The problem at this site on large ribosomal subunit protein eL18, from Candidatus Micrarchaeota, is how to cover a helical patch of leucine, isoleucine and tyrosine while accommodating the arginines and lysines around it. The binder is a 79-residue minibinder. Every structure and every effect on binding here is computed, not measured.

Target sequence: MKHEKDNQLLRSLIGDLLKTEKPLWIKVAYELSKPRRKRIEVNLSKIDAFANDDETILVPGKVLGSGNVSKKVTVAAFSFSESAKQLISMAGGKAMTIESLRKTNPEGKGVTIIK

Starting binder: QKLSPSELIEISVKKAVKKGEKLEKKGMEEEYIERIMHAIFMLVIMELEDKGVNMKEILNEDEKFQEIYNELLEEYRSQ

Modelled complex:
């Protein structure tokens, strides 16, 4: 479902990421720019399967609360379902925005993209 | 003055190619140049769709998307 404010935020984020000219942020901007039906939605079960404890994960799209997460992970994404935020927090992790992650880790070191 | 969708797409292609040339001179790896060019193009497409222009052909068909992407690459290479 299209929402004008969310679309404006997405376009602004993509533009900001491209201005960095850094490999990680270029990849993130590219994934976020895909056609609507190709946009990334990742379930917590996939994050749990691939992530390690204390890892920083970036999902260039939406994180859904399907499945469980037992690992303590920091997850950055464009958006989260409410259940995804709750489950990440219950496992001791943290959900944050991509822009917040970029400001605290501008070089993108130690960040793993899951899509 | 308002530009037509085709004029906006043409401007987006020119911007993407010009940016690609600049990044190539800086020595950026081609994979990242292609991703930047693609994203610049898609930002215009997303804006047109938000304004109510029907962009289903590009947004819903991988073959159309791939054709536009390949055209950008060929224009980039021909410089």
């Amino acid at each position: 479902m299209k929402h004008e404010k969310d679309n404006q935020l997405l376009r602004s984020l993509i533009g900001d990421l491209l201005k960095t000219e850094k490999p990680l942020w270029i990849k993130v901007a590219y994934e976020l720019s895909k056609p609507r039906r190709k946009r990334i939605e990742v379930n917590l079960s996939k994050i749990d399967a691939f992530a390690n404890d204390d890892e920083t994960i970036l999902v260039p799209g939406k994180v859904l609360g399907s499945g469980n997460v037992s690992k303590k992970v920091t997850v950055a994404a464009f958006s989260f379902s409410e259940s995804a935020k709750q489950l990440i927090s219950m496992a001791g992790g943290k959900a944050m925005t991509i822009e917040s992650l970029r400001k605290t880790n501008p070089e993108g070191k130690g960040v793993t993209i899951i899509k | 003055q308002k530009l037509s969708p085709s004029e906006l797409i043409e401007i987006s292609v020119k911007k993407a190619v010009k940016k690609g040339e600049k990044l190539e001179k800086k020595g950026m790896e081609e994979e990242y140049i292609e991703r930047i060019m693609h994203a610049i193009f898609m930002l215009v497409i997303m804006e047109l769709e938000d304004k109510g222009v029907n962009m289903k052909e590009i947004l819903n068909e991988d073959e159309k998307f791939q054709e536009i992407y390949n055209e950008l690459l060929e224009e980039y290479r021909s410089q």

The binder's second helix lays I36, A39, L43 and M46 across target L10, R11, I14, L18 and I26. Binder E49, D50 and D62 form salt bridges with target R36, R11 and R37, respectively. Each variant is made from, and compared with, the best design so far, the incumbent.

Predicted binding after M46K is far weaker. Binder M46 rests against target L10, R11 and I14, whereas the lysine version has no reliable docking. A positive charge is probably costly between hydrophobic residues and an arginine. The start remains the incumbent.

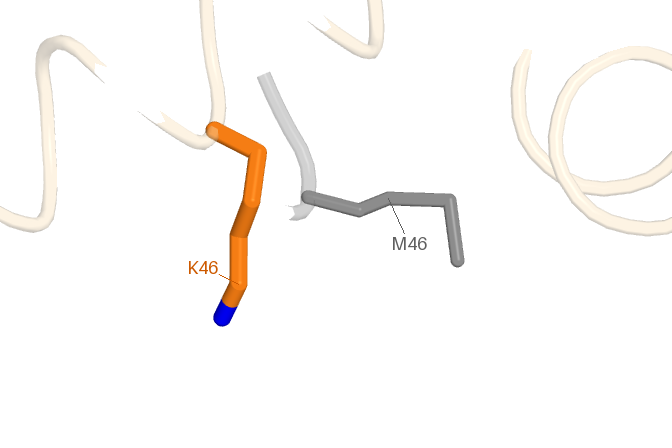
M46K, with the old binder overlaid on the new pose, shows the old side chain in gray and the new in orange, with no target residue (blue in the close-ups) near enough to draw. Dashes in these pictures mark polar contacts in a single prediction; a bond that most other predictions lack is treated as absent in the text.

So here's the deal with the I36V variant: it is predicted to bind better. Binder I36 touches target L18 and I26, while valine, one carbon smaller, keeps only I26. A few other packing contacts go too, but binder Y32 now meets target E21 and hydrogen-bonds to its backbone. The trim may let this end of the helix settle differently. I36V carries forward.

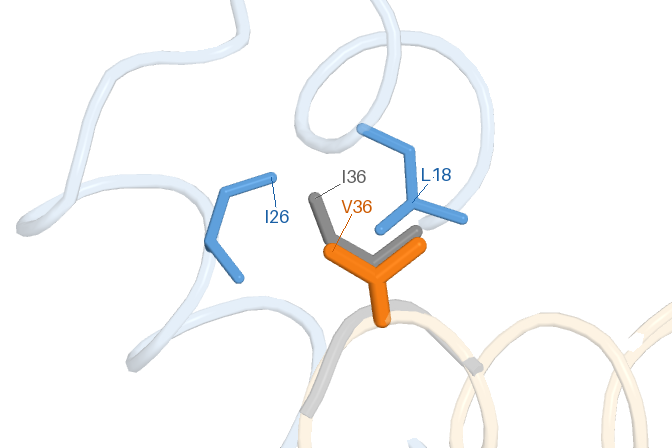
I36V beside target L18 and I26.

When you put L43F into the binder, computed affinity falls sharply. Leucine lies against target R11 and I14, and phenylalanine keeps both and adds G15. The extra contact doesn't explain the loss, though a rigid ring may fit poorly so near the target helix. L43 stays.

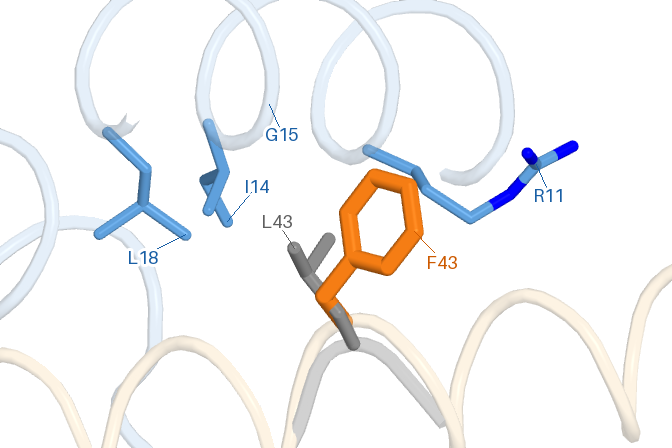
L43F with target R11, I14, G15 and L18.

Modelled binding after M46G is weaker. In the incumbent, M46 reaches target R11, I14 and S33. Glycine only grazes R11, and binder E47 also stops packing against that arginine, which suggests the site needs a side chain to fill it.

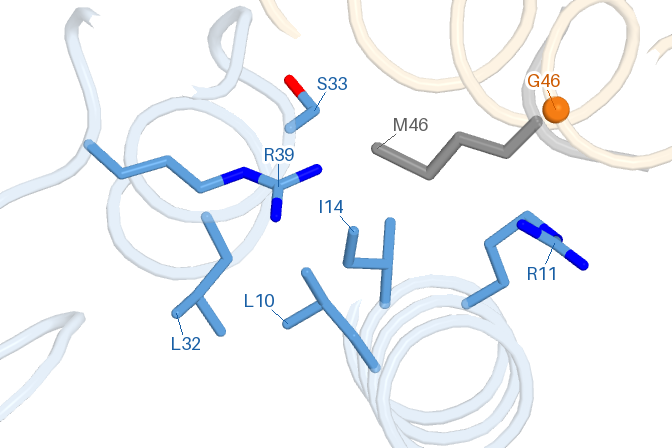
M46G among target L10, R11, I14, L32, S33 and R39.

Here's the deal with M46D: it is expected to bind much worse. Methionine's packing on target R11, I14 and S33 gives way to an uncertain placement. Since lysine also fares badly, the likely trouble is burying a charge of either sign, even with an arginine nearby.

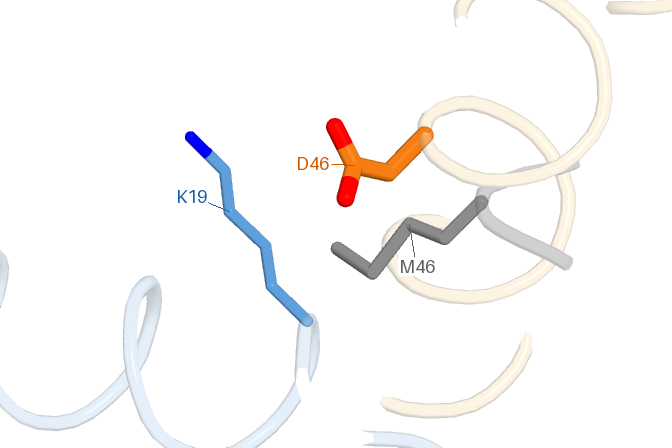
M46D with target K19, the old binder overlaid on the new pose.

When you put in D62E, predicted affinity holds. The longer acid, on the binder's fourth helix, trades a salt bridge with target R37 for one with K38. That looks like an even exchange, and the incumbent keeps D62.

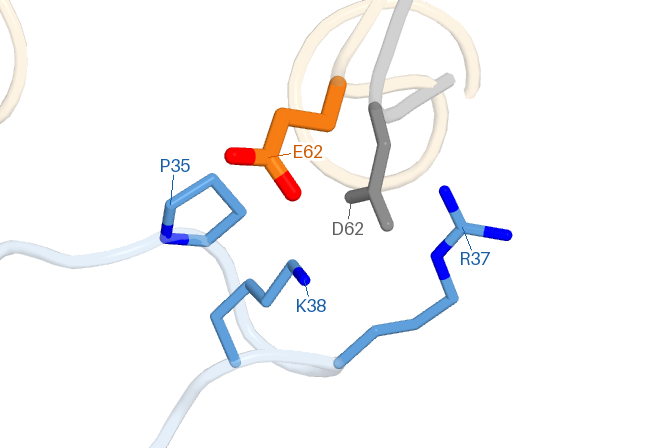
D62E near target P35, R37 and K38.

Computed binding after H38Q is about the same. Binder H38 touches target Y30 and S33 and hydrogen-bonds to the serine, while glutamine retains only Y30. New hydrogen bonds from binder L59 and N60 to target R36 may compensate. The mutation is not kept.

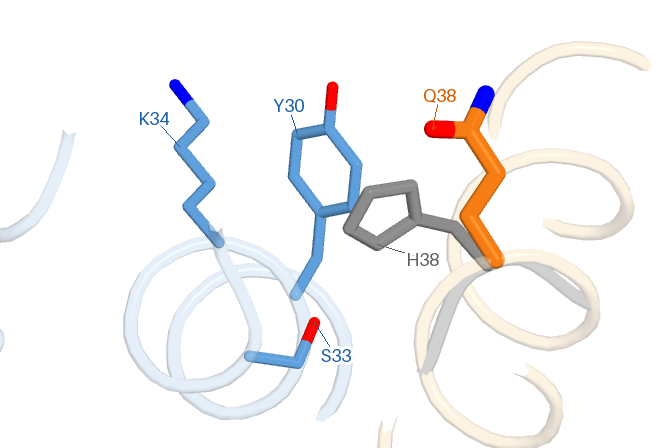
H38Q with target Y30, S33 and K34.

As for the A39M variant, it binds far worse in the model. Binder A39 sits directly against target L18, and with methionine there the complex cannot be placed with confidence. The helices probably approach too closely for a long side chain.

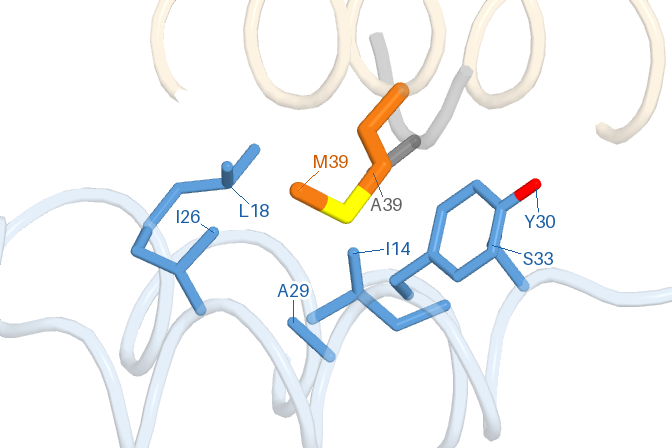
A39M among target I14, L18, I26, A29, Y30 and S33.

Put H38N into the binder and predicted affinity falls. Like glutamine, asparagine keeps target Y30 and loses S33, so the missing hydrogen bond alone can't be the explanation. The shorter amide may cover Y30 less well, and it brings none of glutamine's gains elsewhere.

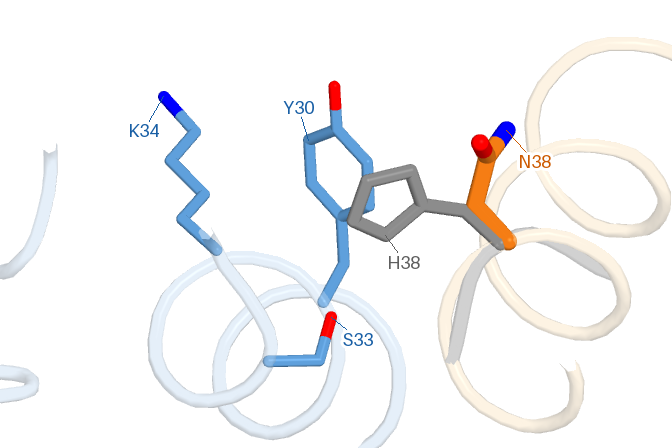
H38N beside target Y30, S33 and K34.

Binding after A39F is predicted to be far weaker. Alanine's fit against target L18 is replaced by no dependable binding mode. With both a flexible chain and a ring disfavored, lack of room is the simplest reading.

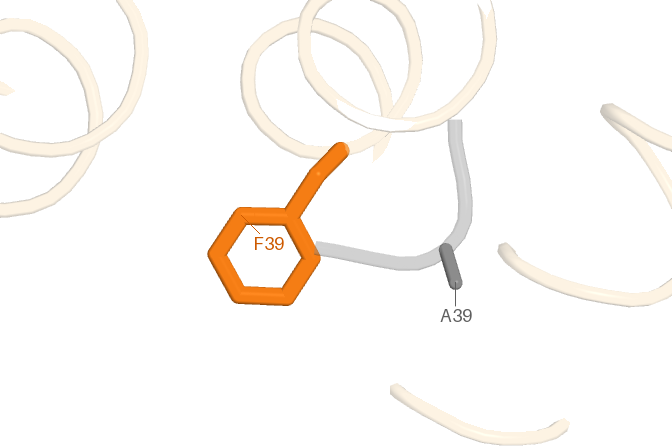
A39F, with the old binder overlaid on the new pose and no target residue near enough to draw.

So here's the deal with E47W: modelled binding is about the same. Binder E47 leans on target R11, whereas tryptophan hardly brushes it. That contact apparently contributes little, and the incumbent stands.

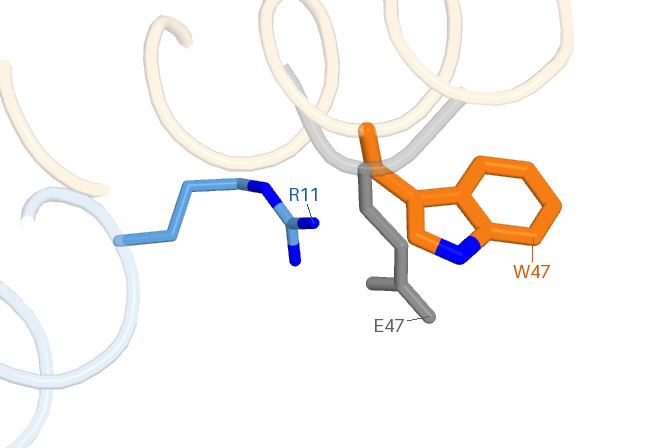
E47W next to target R11.

When you put M42G into the binder, computed affinity holds. Methionine's contact with target S33 nearly vanishes, while binder M46 picks up target L10. The side chain at 42 seems dispensable, but without a gain M42 stays.

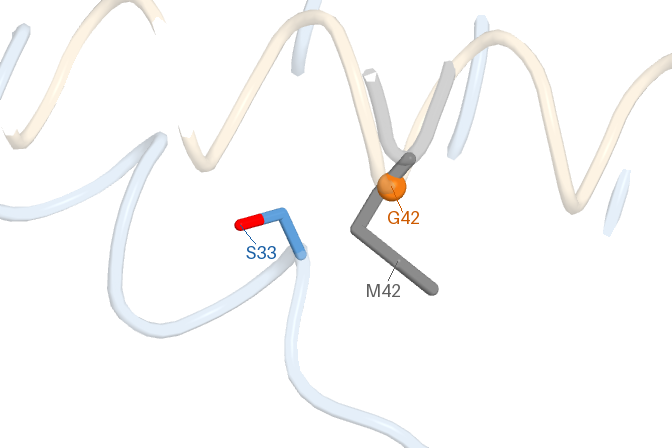
M42G next to target S33.

Predicted binding after M42T is far weaker. Threonine still touches target S33 and adds a hydrogen bond to its backbone, while binder M46 shifts from target S33 toward N7 and L10. These contacts don't account for the drop. Because glycine is tolerated, I'd suspect threonine's branched, polar shape over the loss of methionine.

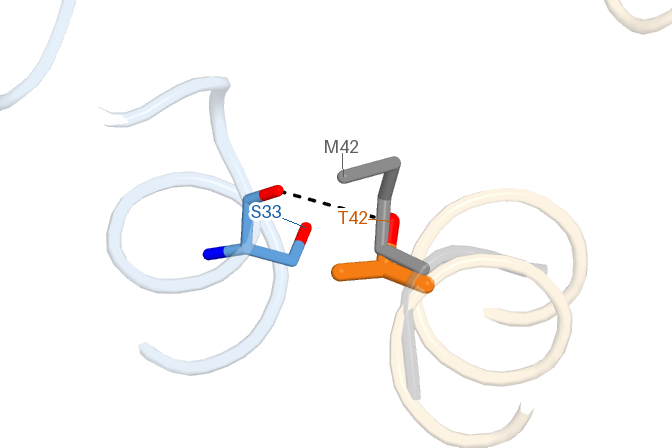
M42T with target S33.

Here's the deal with D62Q: it is expected to bind about as well as the incumbent. The salt bridge to target R37 disappears and glutamine finds no lasting partner, so this charge appears optional. D62 is retained.

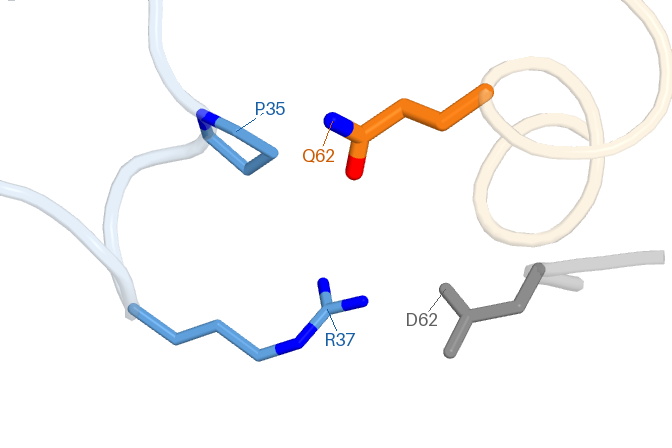
D62Q near target P35 and R37, the old binder overlaid on the new pose.

When you put in A16I, predicted affinity rises. Neither residue at this position in the binder's first helix keeps contact with the target. Yet binder A39 gains target A29, and binder M46 trades target I14 and S33 for N7 and L10. The larger side chain may adjust the binding helix through the binder's own packing. The incumbent is now A16I+I36V.

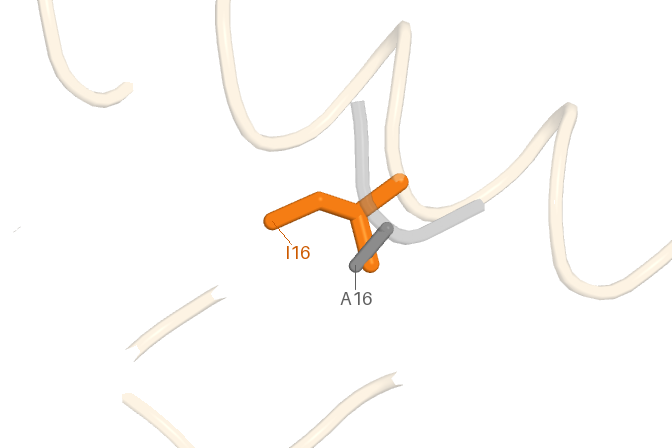
A16I, with no target residue near enough to draw.

Computed binding after M46L is stronger. Methionine here touches target N7, L10 and R11. Leucine keeps L10 and R11, and binder V36 now reaches target L18. Leucine plausibly supplies the nonpolar bulk that glycine lacks, without the charge of lysine or aspartate and with less flexibility than methionine. M46L joins the incumbent.

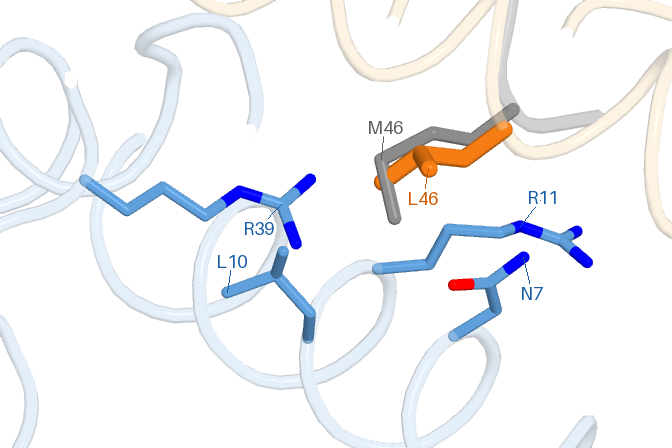
M46L with target N7, L10, R11 and R39.

So here's the deal with L43F on this incumbent: it is predicted to bind far worse. Leucine still rests on target R11 and I14, and this time phenylalanine yields no trustworthy pose. The intervening mutations apparently haven't made room for a ring.

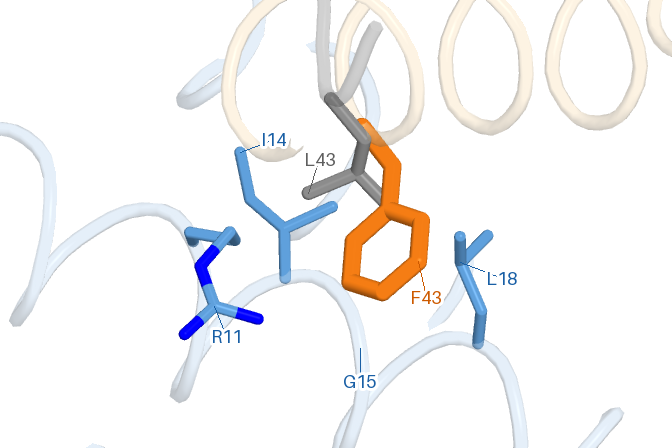
L43F in the A16I+I36V+M46L background, with target R11, I14, G15 and L18.

When you put E21K into the binder, modelled affinity rises. This is the binder's own E21, in its first helix, and neither it nor the lysine has a steady target partner. Contacts don't explain the gain, though altered charge interactions within the binder could contribute. E21K is kept.

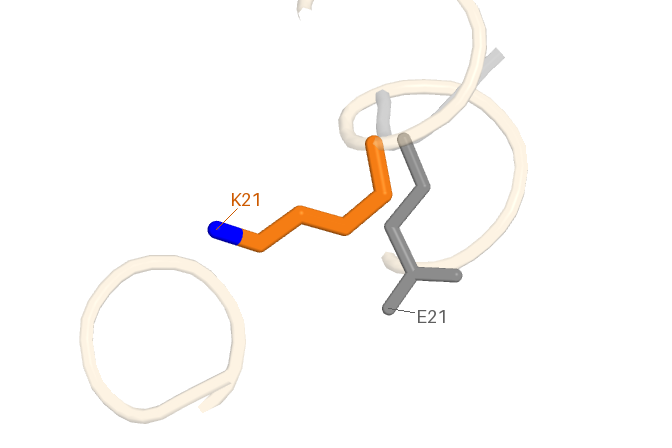
Binder E21K, with no target residue near enough to draw.

The best design overall is A16I+E21K+I36V+M46L, which has a confidently modelled interface and is predicted to bind far better than the start.

Final binder: QKLSPSELIEISVKKIVKKGKKLEKKGMEEEYIERVMHAIFMLVILELEDKGVNMKEILNEDEKFQEIYNELLEEYRSQ

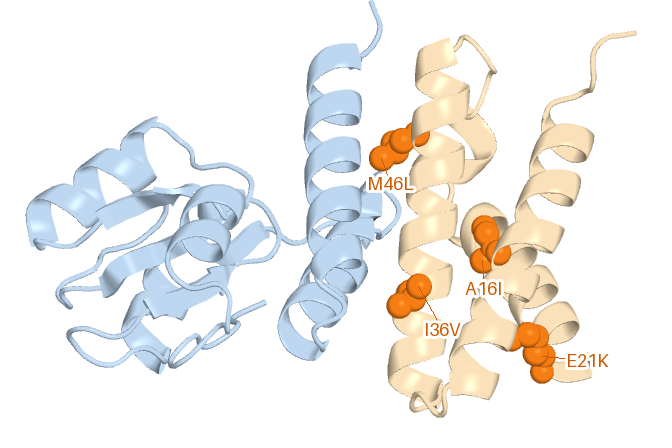
The whole final complex, with the target pale blue, the binder pale orange and the side chains that differ from the start as orange spheres.

For this target, the predictions favor a helix with a compact, nonpolar face. On the binder, that means valine at 36 against target L18 and I26, alanine at 39 against target L18 and A29, leucine at 43 against target R11 and I14, and leucine at 46 against target N7, L10 and R11. Histidine or glutamine suits binder position 38, beside target Y30, and away from the interface isoleucine at 16 and lysine at 21 are preferred.

Around that face, the final model has binder Y32 hydrogen-bonded to the backbone of target E21, binder E49 and D50 paired with target R36 and R11, and binder L59 and N60 bonded to the target's R36 loop, although no variant tests these directly. Binder positions 47 and 62 tolerate the changes tried. What the predictions say to avoid is bulk at 39, phenylalanine at 43, charge or glycine at 46, asparagine at 38 and threonine at 42.